A minibinder against a Vibrionaceae carrier domain-containing protein

The starting design was a helical minibinder of 93 residues, modelled with its second and third helices lying across a largely hydrophobic face of the target, a carrier domain-containing protein from Vibrionaceae. All structures were computed, and calculation, not measurement, decided whether each change strengthened binding, weakened it or left it alone.

Target sequence: MFSVIVEIISKIKNDPSLIKIATPESHLIEDLNLDSLDIIDFLLELEVAFDLKFDFDKIDFSMMESIHALQAFIEQEKERSATA

Starting design: NSAAAKRARRRRIYRRHEPEREEAEEYLREQLAEEGLSIDELSGEELRAFVAGLFREVLDERLEARERGEPVDEEEARLVAPAFLYFLLERSQ

Folding the sequences together gives this model.
């Protein structure tokens, strides 16, 4: 999951060095420099990659604080989709 | 947060432009005014639900356009994306 997320970010930013720089603790906005439009494209790519539809009403923005937090959010959304 | 993480965050915030955040607030005020609402009178939960609805709609449209090989509508995304990011920044404080 980590490598898929970082590949998506690297592609969006057109910056292959992010594959080397990113860690599970990397902050998506401050460390990886996603801007507002990047966030849209990023979330779209995540929904495609994991076959999900995120419920943004329930989103805890802590998911943007690290790739690890984002992975936990994706797992939570998979569980919600399975029971909804 | 570590002192290094706080310094990096501050530098990135200064790099990000004030107009993007101001544009997002203006957009939200306009959308809420169409419903007869003021942003200053909404709870954080009410504002979250409103922004979430706008953002979900934009993502659905982009996903559908991409699947059909059609161009995406960037106009609404450019307004909704900063609104979503503004909500993030307000929470992070």
């Amino acid at each position: 999951m980590f490598s898929v997320i970082v590949e998506i970010i690297s592609k969006i930013k057109n910056d292959p060095s992010l594959i080397k720089i990113a860690t599970p603790e990397s902050h998506l906005i401050e460390d990886l420099n996603l801007d507002s439009l990047d966030i849209i494209d990023f979330l779209l790519e995540l929904e495609v990659a994991f076959d999900l539809k995120f419920d943004f009403d329930k989103i805890d923005f802590s998911m943007m604080e690290s790739i690890h937090a984002l992975q936990a959010f994706i797992e939570q959304e998979k569980e919600r989709s399975a029971t909804a | 947060n570590s002192a290094a993480a706080k310094r990096a965050r501050r530098r990135r915030i200064y790099r990000r432009h004030e107009p993007e955040r101001e544009e997002a607030e203006e957009y939200l005020r306009e959308q809420l005014a169409e419903e007869g609402l003021s942003i200053d009178e909404l709870s954080g939960e009410e504002l979250r639900a409103f922004v979430a609805g706008l953002f979900r709609e934009v993502l659905d449209e982009r996903l559908e356009a991409r699947e059909r090989g059609e161009p995406v509508d960037e106009e609404e995304a450019r307004l909704v994306a900063p609104a979503f990011l503004y909500f993030l920044l307000e929470r992070s404080q």

From the binder's second helix, Phe55 and Leu59 rested on target Ile40, Leu43 and Phe56, while Arg56, Arg62 and Arg66 formed salt bridges with target Glu47, Asp41 and Glu45, respectively. From the third helix, Ala81, Pro82 and Leu85 gathered around target Ser36, Phe84 met target Phe56, and Leu88 met target Phe61. The first helix reached target Glu30 through Arg9. Each mutant was made from, and compared with, the best design so far, called the incumbent. Mutations always refer to binder positions.

The mutant F55Y, R56V, L59A was disfavored by the calculation. In the second helix, Tyr55 kept the contacts of the phenylalanine, but Val56 lost the salt bridge to target Glu47 and a hydrogen bond to the backbone of target Phe54. Ala59 met only target Leu44, giving up Ile40, Leu43 and Phe56. The two shortened side chains were plausible causes, although this mutant could not separate the mutations.

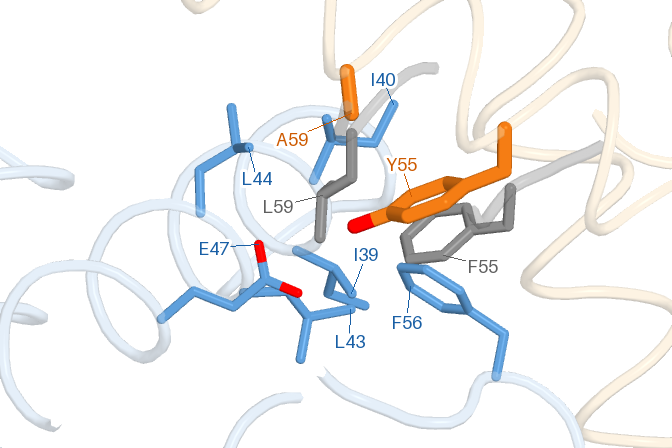
F55Y and L59A beside target Ile40, Leu43, Leu44 and Phe56, with old side chains in gray, new ones in orange and target residues in blue. Dashes in these pictures mark polar contacts in a single prediction; the text follows the consensus of the predictions, so the two can differ.

R16Q with R91P left predicted binding about the same, and the incumbent stayed. In the first helix, Arg16 had only grazed target Asn33, and glutamine found no lasting partner. In the third, proline replaced an unengaged arginine and brushed target Phe61. Proline usually strains a helix, but position 91 lay near the end of the chain, where that probably mattered less.

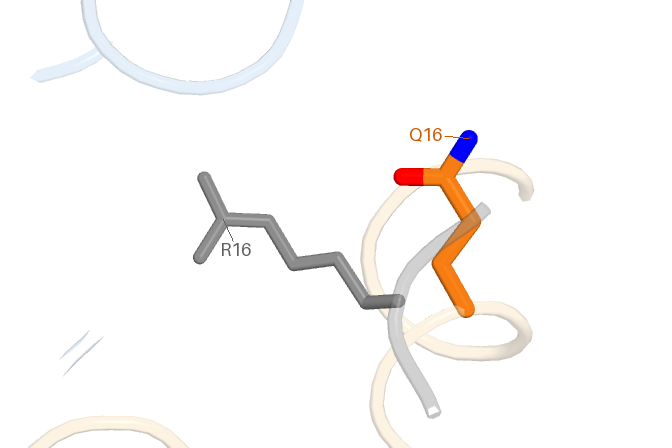
R16Q, with the earlier binder superimposed on the new pose and no target residue near enough to draw.

R78Q was neutral in the calculation and was not kept. Arginine and glutamine at this third-helix position both leaned on target Leu37, suggesting that the contact did not need a positive charge.

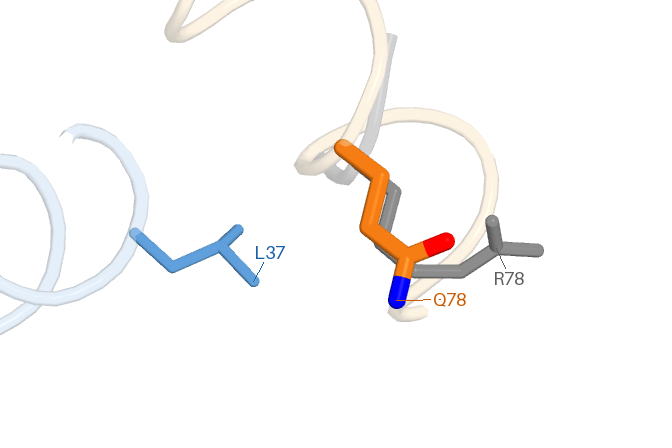
R78Q next to target Leu37.

With R91I, the modelled interface neither improved nor deteriorated. Isoleucine was as unengaged as the arginine had been. New contacts from binder Leu59 to target Leu44 and from binder Leu85 to target Ile29 brought no evident benefit, and the mutation was dropped.

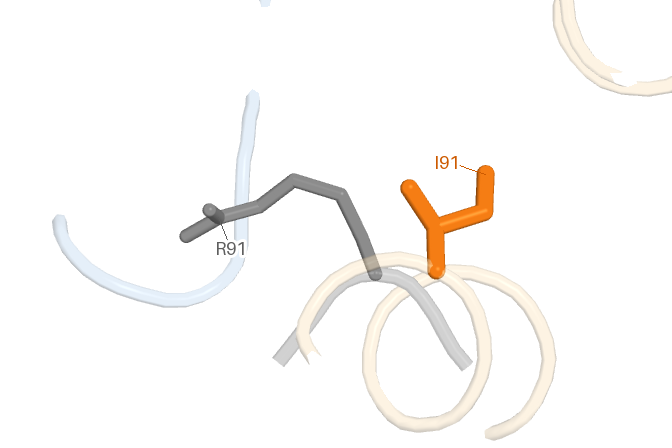
R91I, with the earlier binder overlaid on the new pose and no target residue within drawing range.

I13R gave no clear predicted gain or loss and was set aside. Ile13, in the first helix, had lightly touched target Glu30. Arginine might have paired with that carboxylate but made no persistent contact, and binder Arg9 lost its own contact with it.

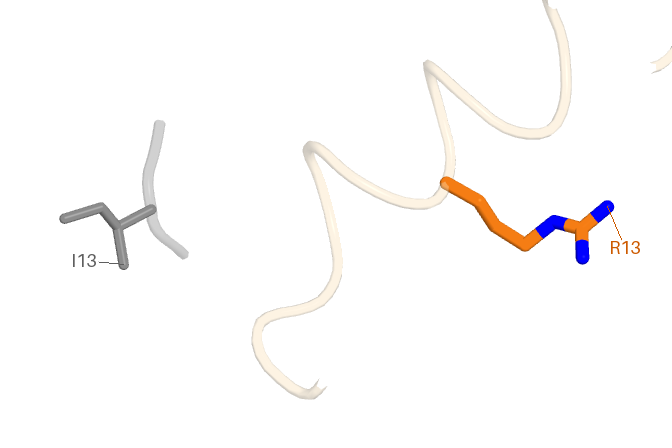
R13 introduced by I13R, with the earlier binder superimposed and no target residue close enough to show.

The mutant R78K, L85F was expected to bind about as well as the incumbent, which remained. Lysine preserved the contact with target Leu37. Where Leu85 had met only target Ser36, the larger phenylalanine also reached target Ile29, Ile39 and Phe61, while binder Leu63 lost target Leu44 and binder Leu59 gained it. Wider hydrophobic contact did not by itself improve the prediction.

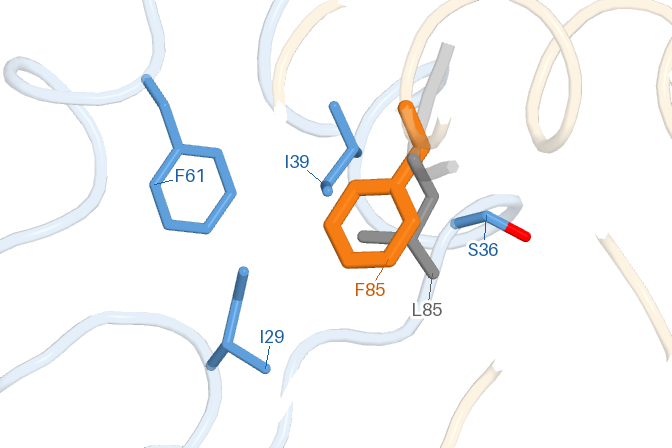
L85F among target Ile29, Ser36, Ile39 and Phe61.

A77D, F84W and R91K together left the calculated outcome unchanged and were not adopted. All three lay in the third helix. Ala77 had skimmed target Leu37 and Ile40, and Phe84 had rested on target Phe56, but none of the new side chains held a consistent contact. The lost aromatic contact had no apparent cost.

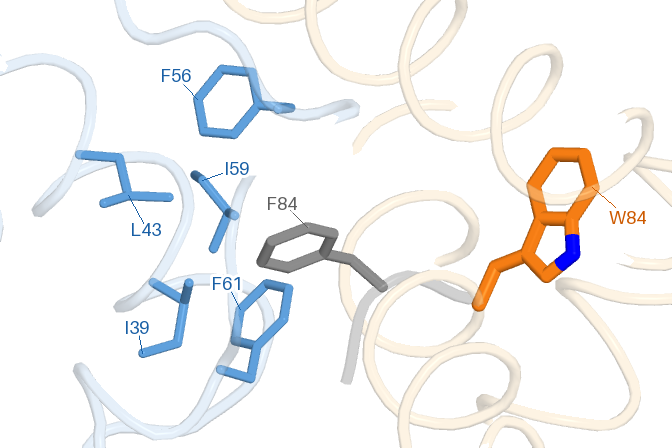
F84W with target Ile39, Leu43, Phe56, Ile59 and Phe61.

P82T with F84W was predicted to stabilize the complex and became the incumbent. Thr82 turned the proline's simple contact with target Ser36 into a hydrogen bond. Trp84 now lay against target Leu43, Phe56, Ile59 and Met64 and hydrogen-bonded to the backbone of Phe56, although binder Arg48 lost its bond to the backbone of target Ile59. An indole suits such a site, offering both a broad nonpolar face and a hydrogen-bond donor. Since tryptophan had been unengaged in the previous mutant, its fit appeared to depend on the accompanying mutations, and the gain belonged to the pair.

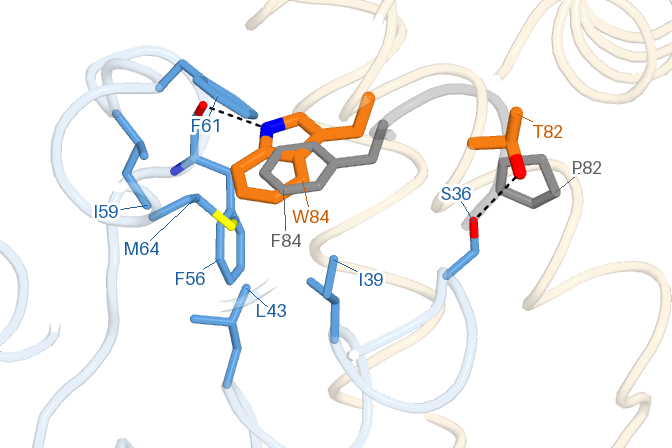
F84W and P82T with target Ser36, Leu43, Phe56, Ile59 and Met64.

H17L improved the modelled interface and was carried forward. His17, in the first helix, had made no regular contact, and leucine only grazed target Ser36. The larger changes lay elsewhere: binder Ile13, Arg62 and Glu74 gained target Ile29, Ile40 and Leu37, respectively, while binder Ala81 lost Ile40 and binder Leu88 lost target Ile59. The leucine may have acted indirectly, by adjusting how the helices sat.

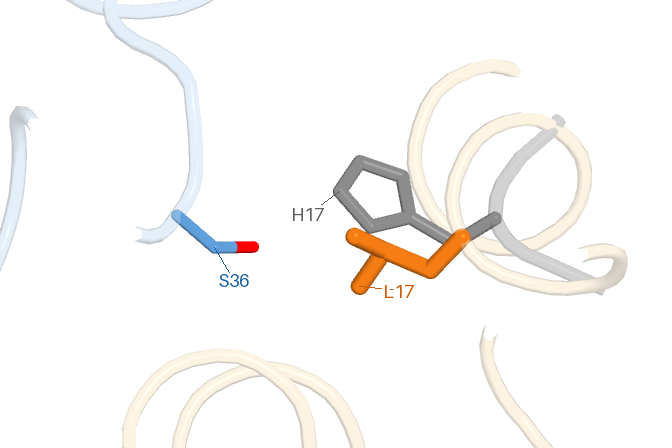
H17L near target Ser36.

The combination R10N, E61R, A77D was a predicted loss. In the first helix, Asn10 kept the arginine's contact with target Phe61 but lost its salt bridge to target Glu65. Binder position 61 was unengaged before and after. Ala77 had by now settled on target Ile40, which aspartate hardly reached. A carboxylate is a poor neighbor for isoleucine, but A77D had been tolerated in an earlier combination, so the cause remained uncertain.

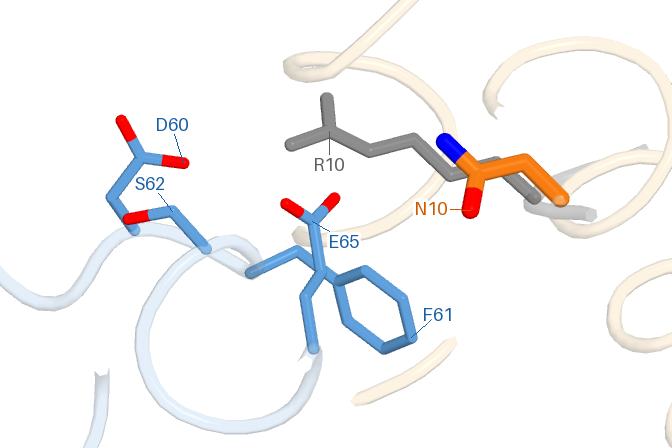
R10N with target Asp60, Phe61, Ser62 and Glu65.

The calculation favored A5I, E64A, E74D, which became the new incumbent. Positions 5 and 64, in the first and second helices, had no stable target contact in either form, and Asp74 in the third helix met target Leu37 as the glutamate had. Target Ile40 regained binder Ala81 and lost binder Arg62. These contacts did not explain the gain.

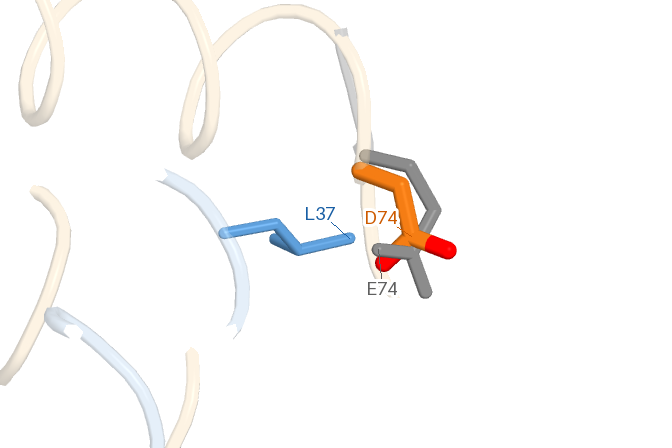
E74D beside target Leu37.

The mutant F55L, L59A, R91D was expected to be a weaker binder. Leu55 no longer reached target Leu43, and Ala59 gave up target Ile40 and Leu43. In the incumbent, Arg91 had come to form a salt bridge with target Asp57 and hydrogen bonds to the backbone of target Asp57 and Ile59; aspartate made none of these. Thinner hydrophobic packing and the reversed charge could each have contributed.

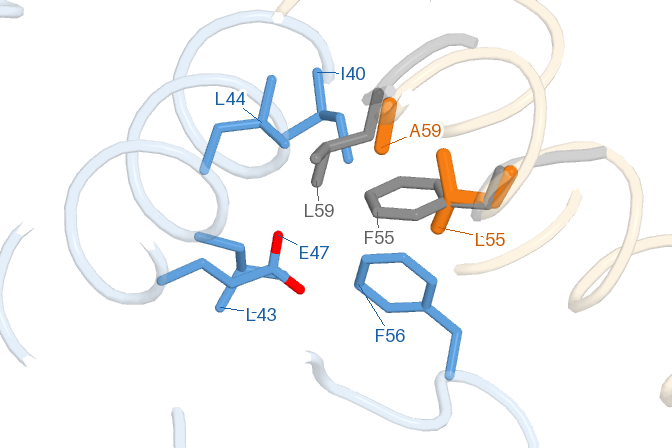
L59A and F55L facing target Ile40, Leu43, Leu44 and Phe56.

R78E made no appreciable difference to predicted binding and was not retained. Both side chains merely brushed target Ser36 and Leu37. Having tolerated glutamine, lysine and now the opposite charge, this position appeared peripheral.

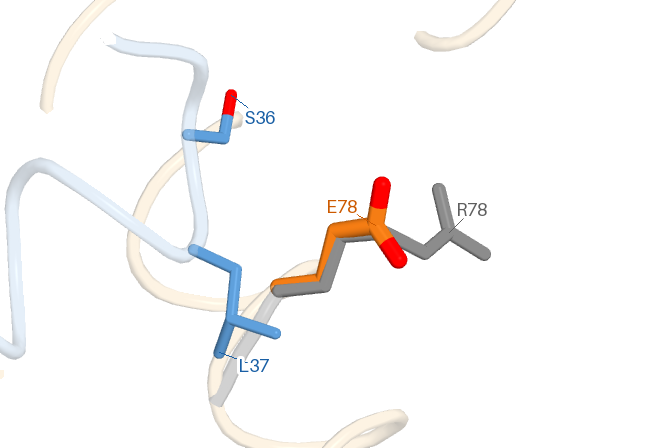
R78E near target Ser36 and Leu37.

For A49S, the prediction was level with the incumbent, which was kept. Serine in the second helix converted a faint contact with target Asp57 into a hydrogen bond. At the edge of an interface, such a bond may do little more than replace one to water.

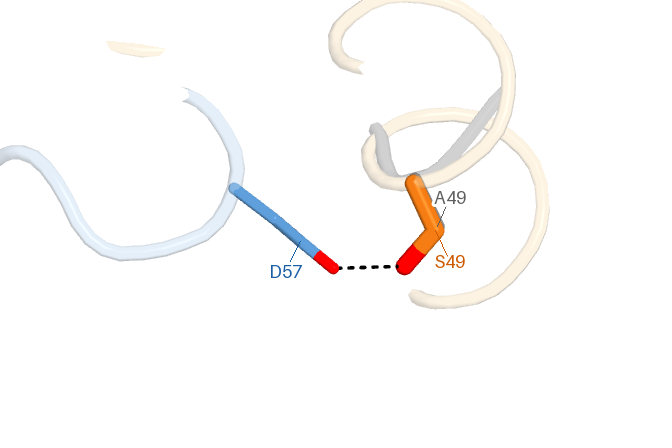
A49S next to target Asp57.

F55I was predicted to destabilize the complex. Isoleucine retained target Phe56 but lost Ile40 and Leu43, and binder Trp84 lost its hydrogen bond to the target backbone. New contacts from binder Arg62 and Leu88 did not compensate. As a single mutation, this tied the loss to position 55, where the shorter, branched side chain apparently could not span the patch that the ring had covered.

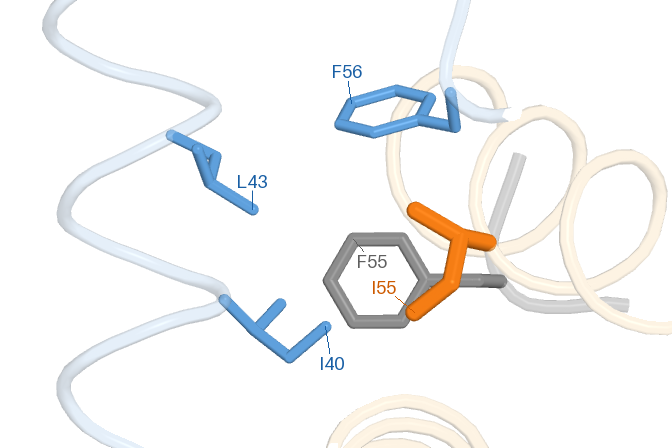
F55I against target Ile40, Leu43 and Phe56.

The mutant R10N, E70A, R91Q came out about even in the calculation and was not taken up. Asn10 again lost the salt bridge to target Glu65, but binder Lys6 now formed one. Loop position 70 stayed clear of the target, and Gln91 traded the arginine's polar bonds for a slight touch on target Ile59. Neither arginine seemed indispensable, perhaps partly because Lys6 stood in for Arg10.

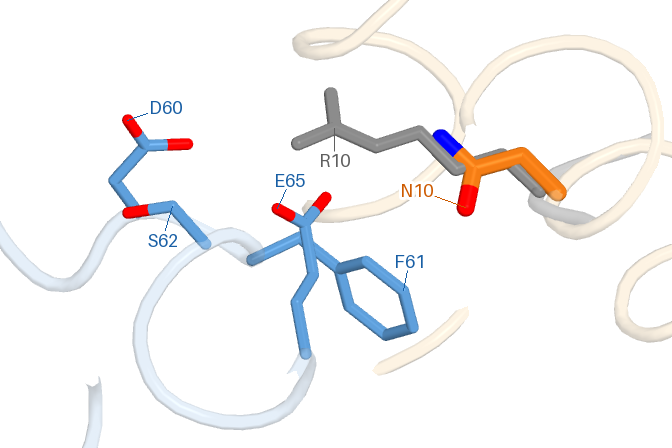
R10N alongside target Asp60, Phe61, Ser62 and Glu65.

A81R was strongly disfavored by the calculation. Arginine kept the alanine's contacts with target Ser36 and Ile40 and even added hydrogen bonds to Ser36, but binder Val58 and Leu59 both lost target Ile40. The likely explanation was that a long, charged side chain in this close-fitting part of the third helix crowded the neighboring hydrophobic packing.

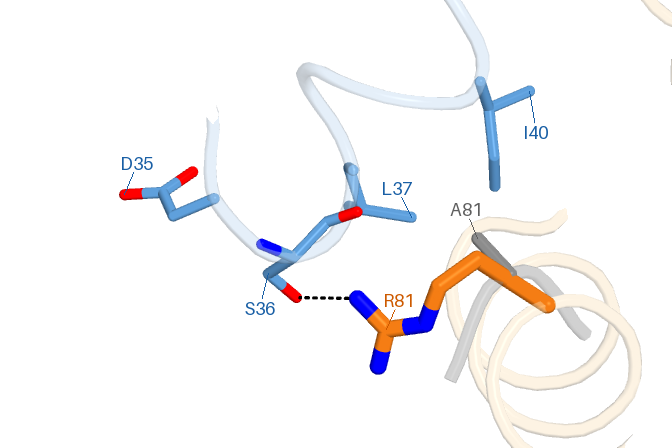
A81R among target Asp35, Ser36, Leu37 and Ile40.

With R56V alone, the modelled interface deteriorated. Valine still met target Phe56 but lost the salt bridge to target Glu47 and the hydrogen bond to the backbone of target Phe54. Binder Leu63 and Ala81 also lost target Val48 and Ile40, respectively. The arginine's bonds evidently outweighed its closeness to the like-charged target Lys53, and their removal may account for part of the first mutant's loss.

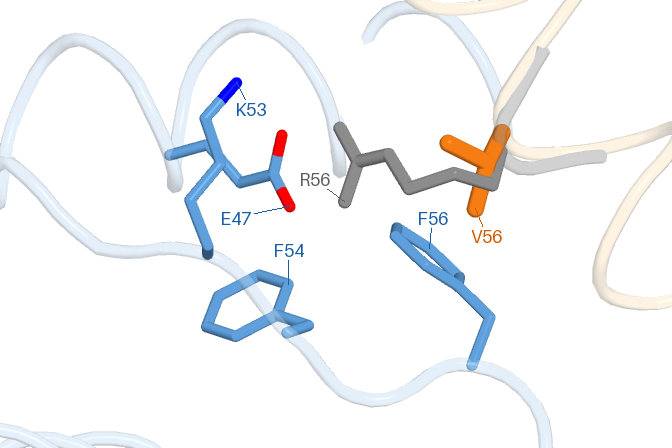
R56V with target Glu47, Lys53, Phe54 and Phe56.

V51I had no clear effect on predicted binding and was not kept. Neither side chain at this second-helix position engaged the target, and binder Arg91 lost its hydrogen bond to the backbone of target Ile59 without evident penalty.

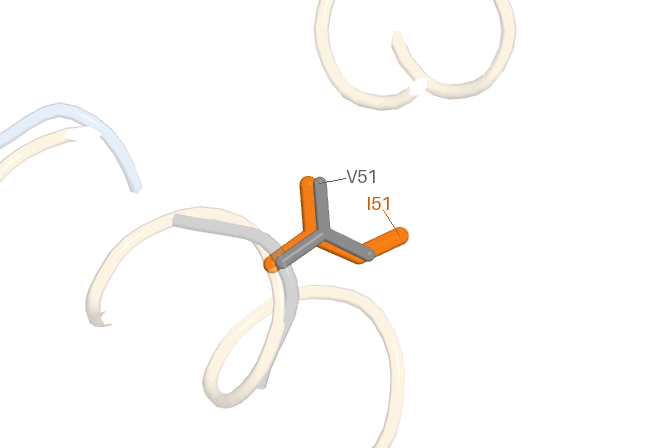
V51I, with no target residue near enough to be drawn.

The best design overall carried A5I, H17L, E64A, E74D, P82T and F84W. It was expected to be a far stronger binder than the start, and its interface was modelled with confidence. Its first helix was also more fully engaged, with binder Arg9, Arg10 and Arg12 pairing with target Glu30, Asp31 and Glu65.

Final design: NSAAIKRARRRRIYRRLEPEREEAEEYLREQLAEEGLSIDELSGEELRAFVAGLFREVLDERLAARERGEPVDDEEARLVATAWLYFLLERSQ

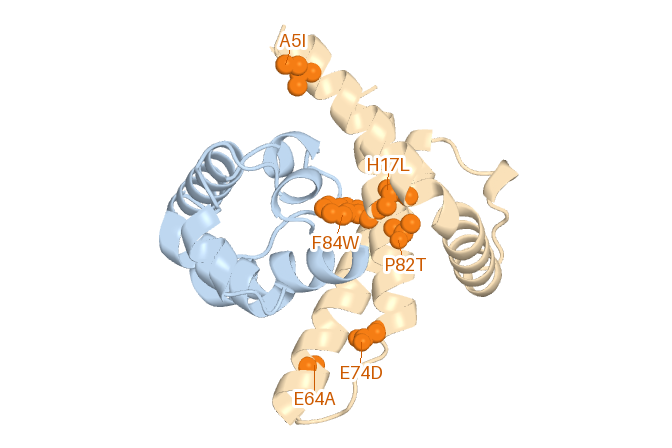
The whole final complex, with the target in pale blue, the binder in pale orange and side chains that differ from the start as orange spheres.

Overall, the predictions favored close hydrophobic coverage of target Ile40, Leu43 and Phe56, bordered by basic residues facing the target's carboxylates. On the binder, that meant phenylalanine at 55, a small side chain at 81, and arginine at 56 to reach target Glu47 and the nearby backbone. Leucine at 59 probably mattered too, though it was never changed alone. Tryptophan at 84 was favored together with a hydrogen-bonding threonine at 82, and leucine was preferred to histidine at 17 despite little direct contact. Positions 78 and 91 tolerated varied side chains, and extra contacts from 49 or 85 brought no predicted gain. The changes to avoid were shrinking the side chain at 55, stripping the polar bonds from 56 and, above all, placing a bulky, charged residue at 81.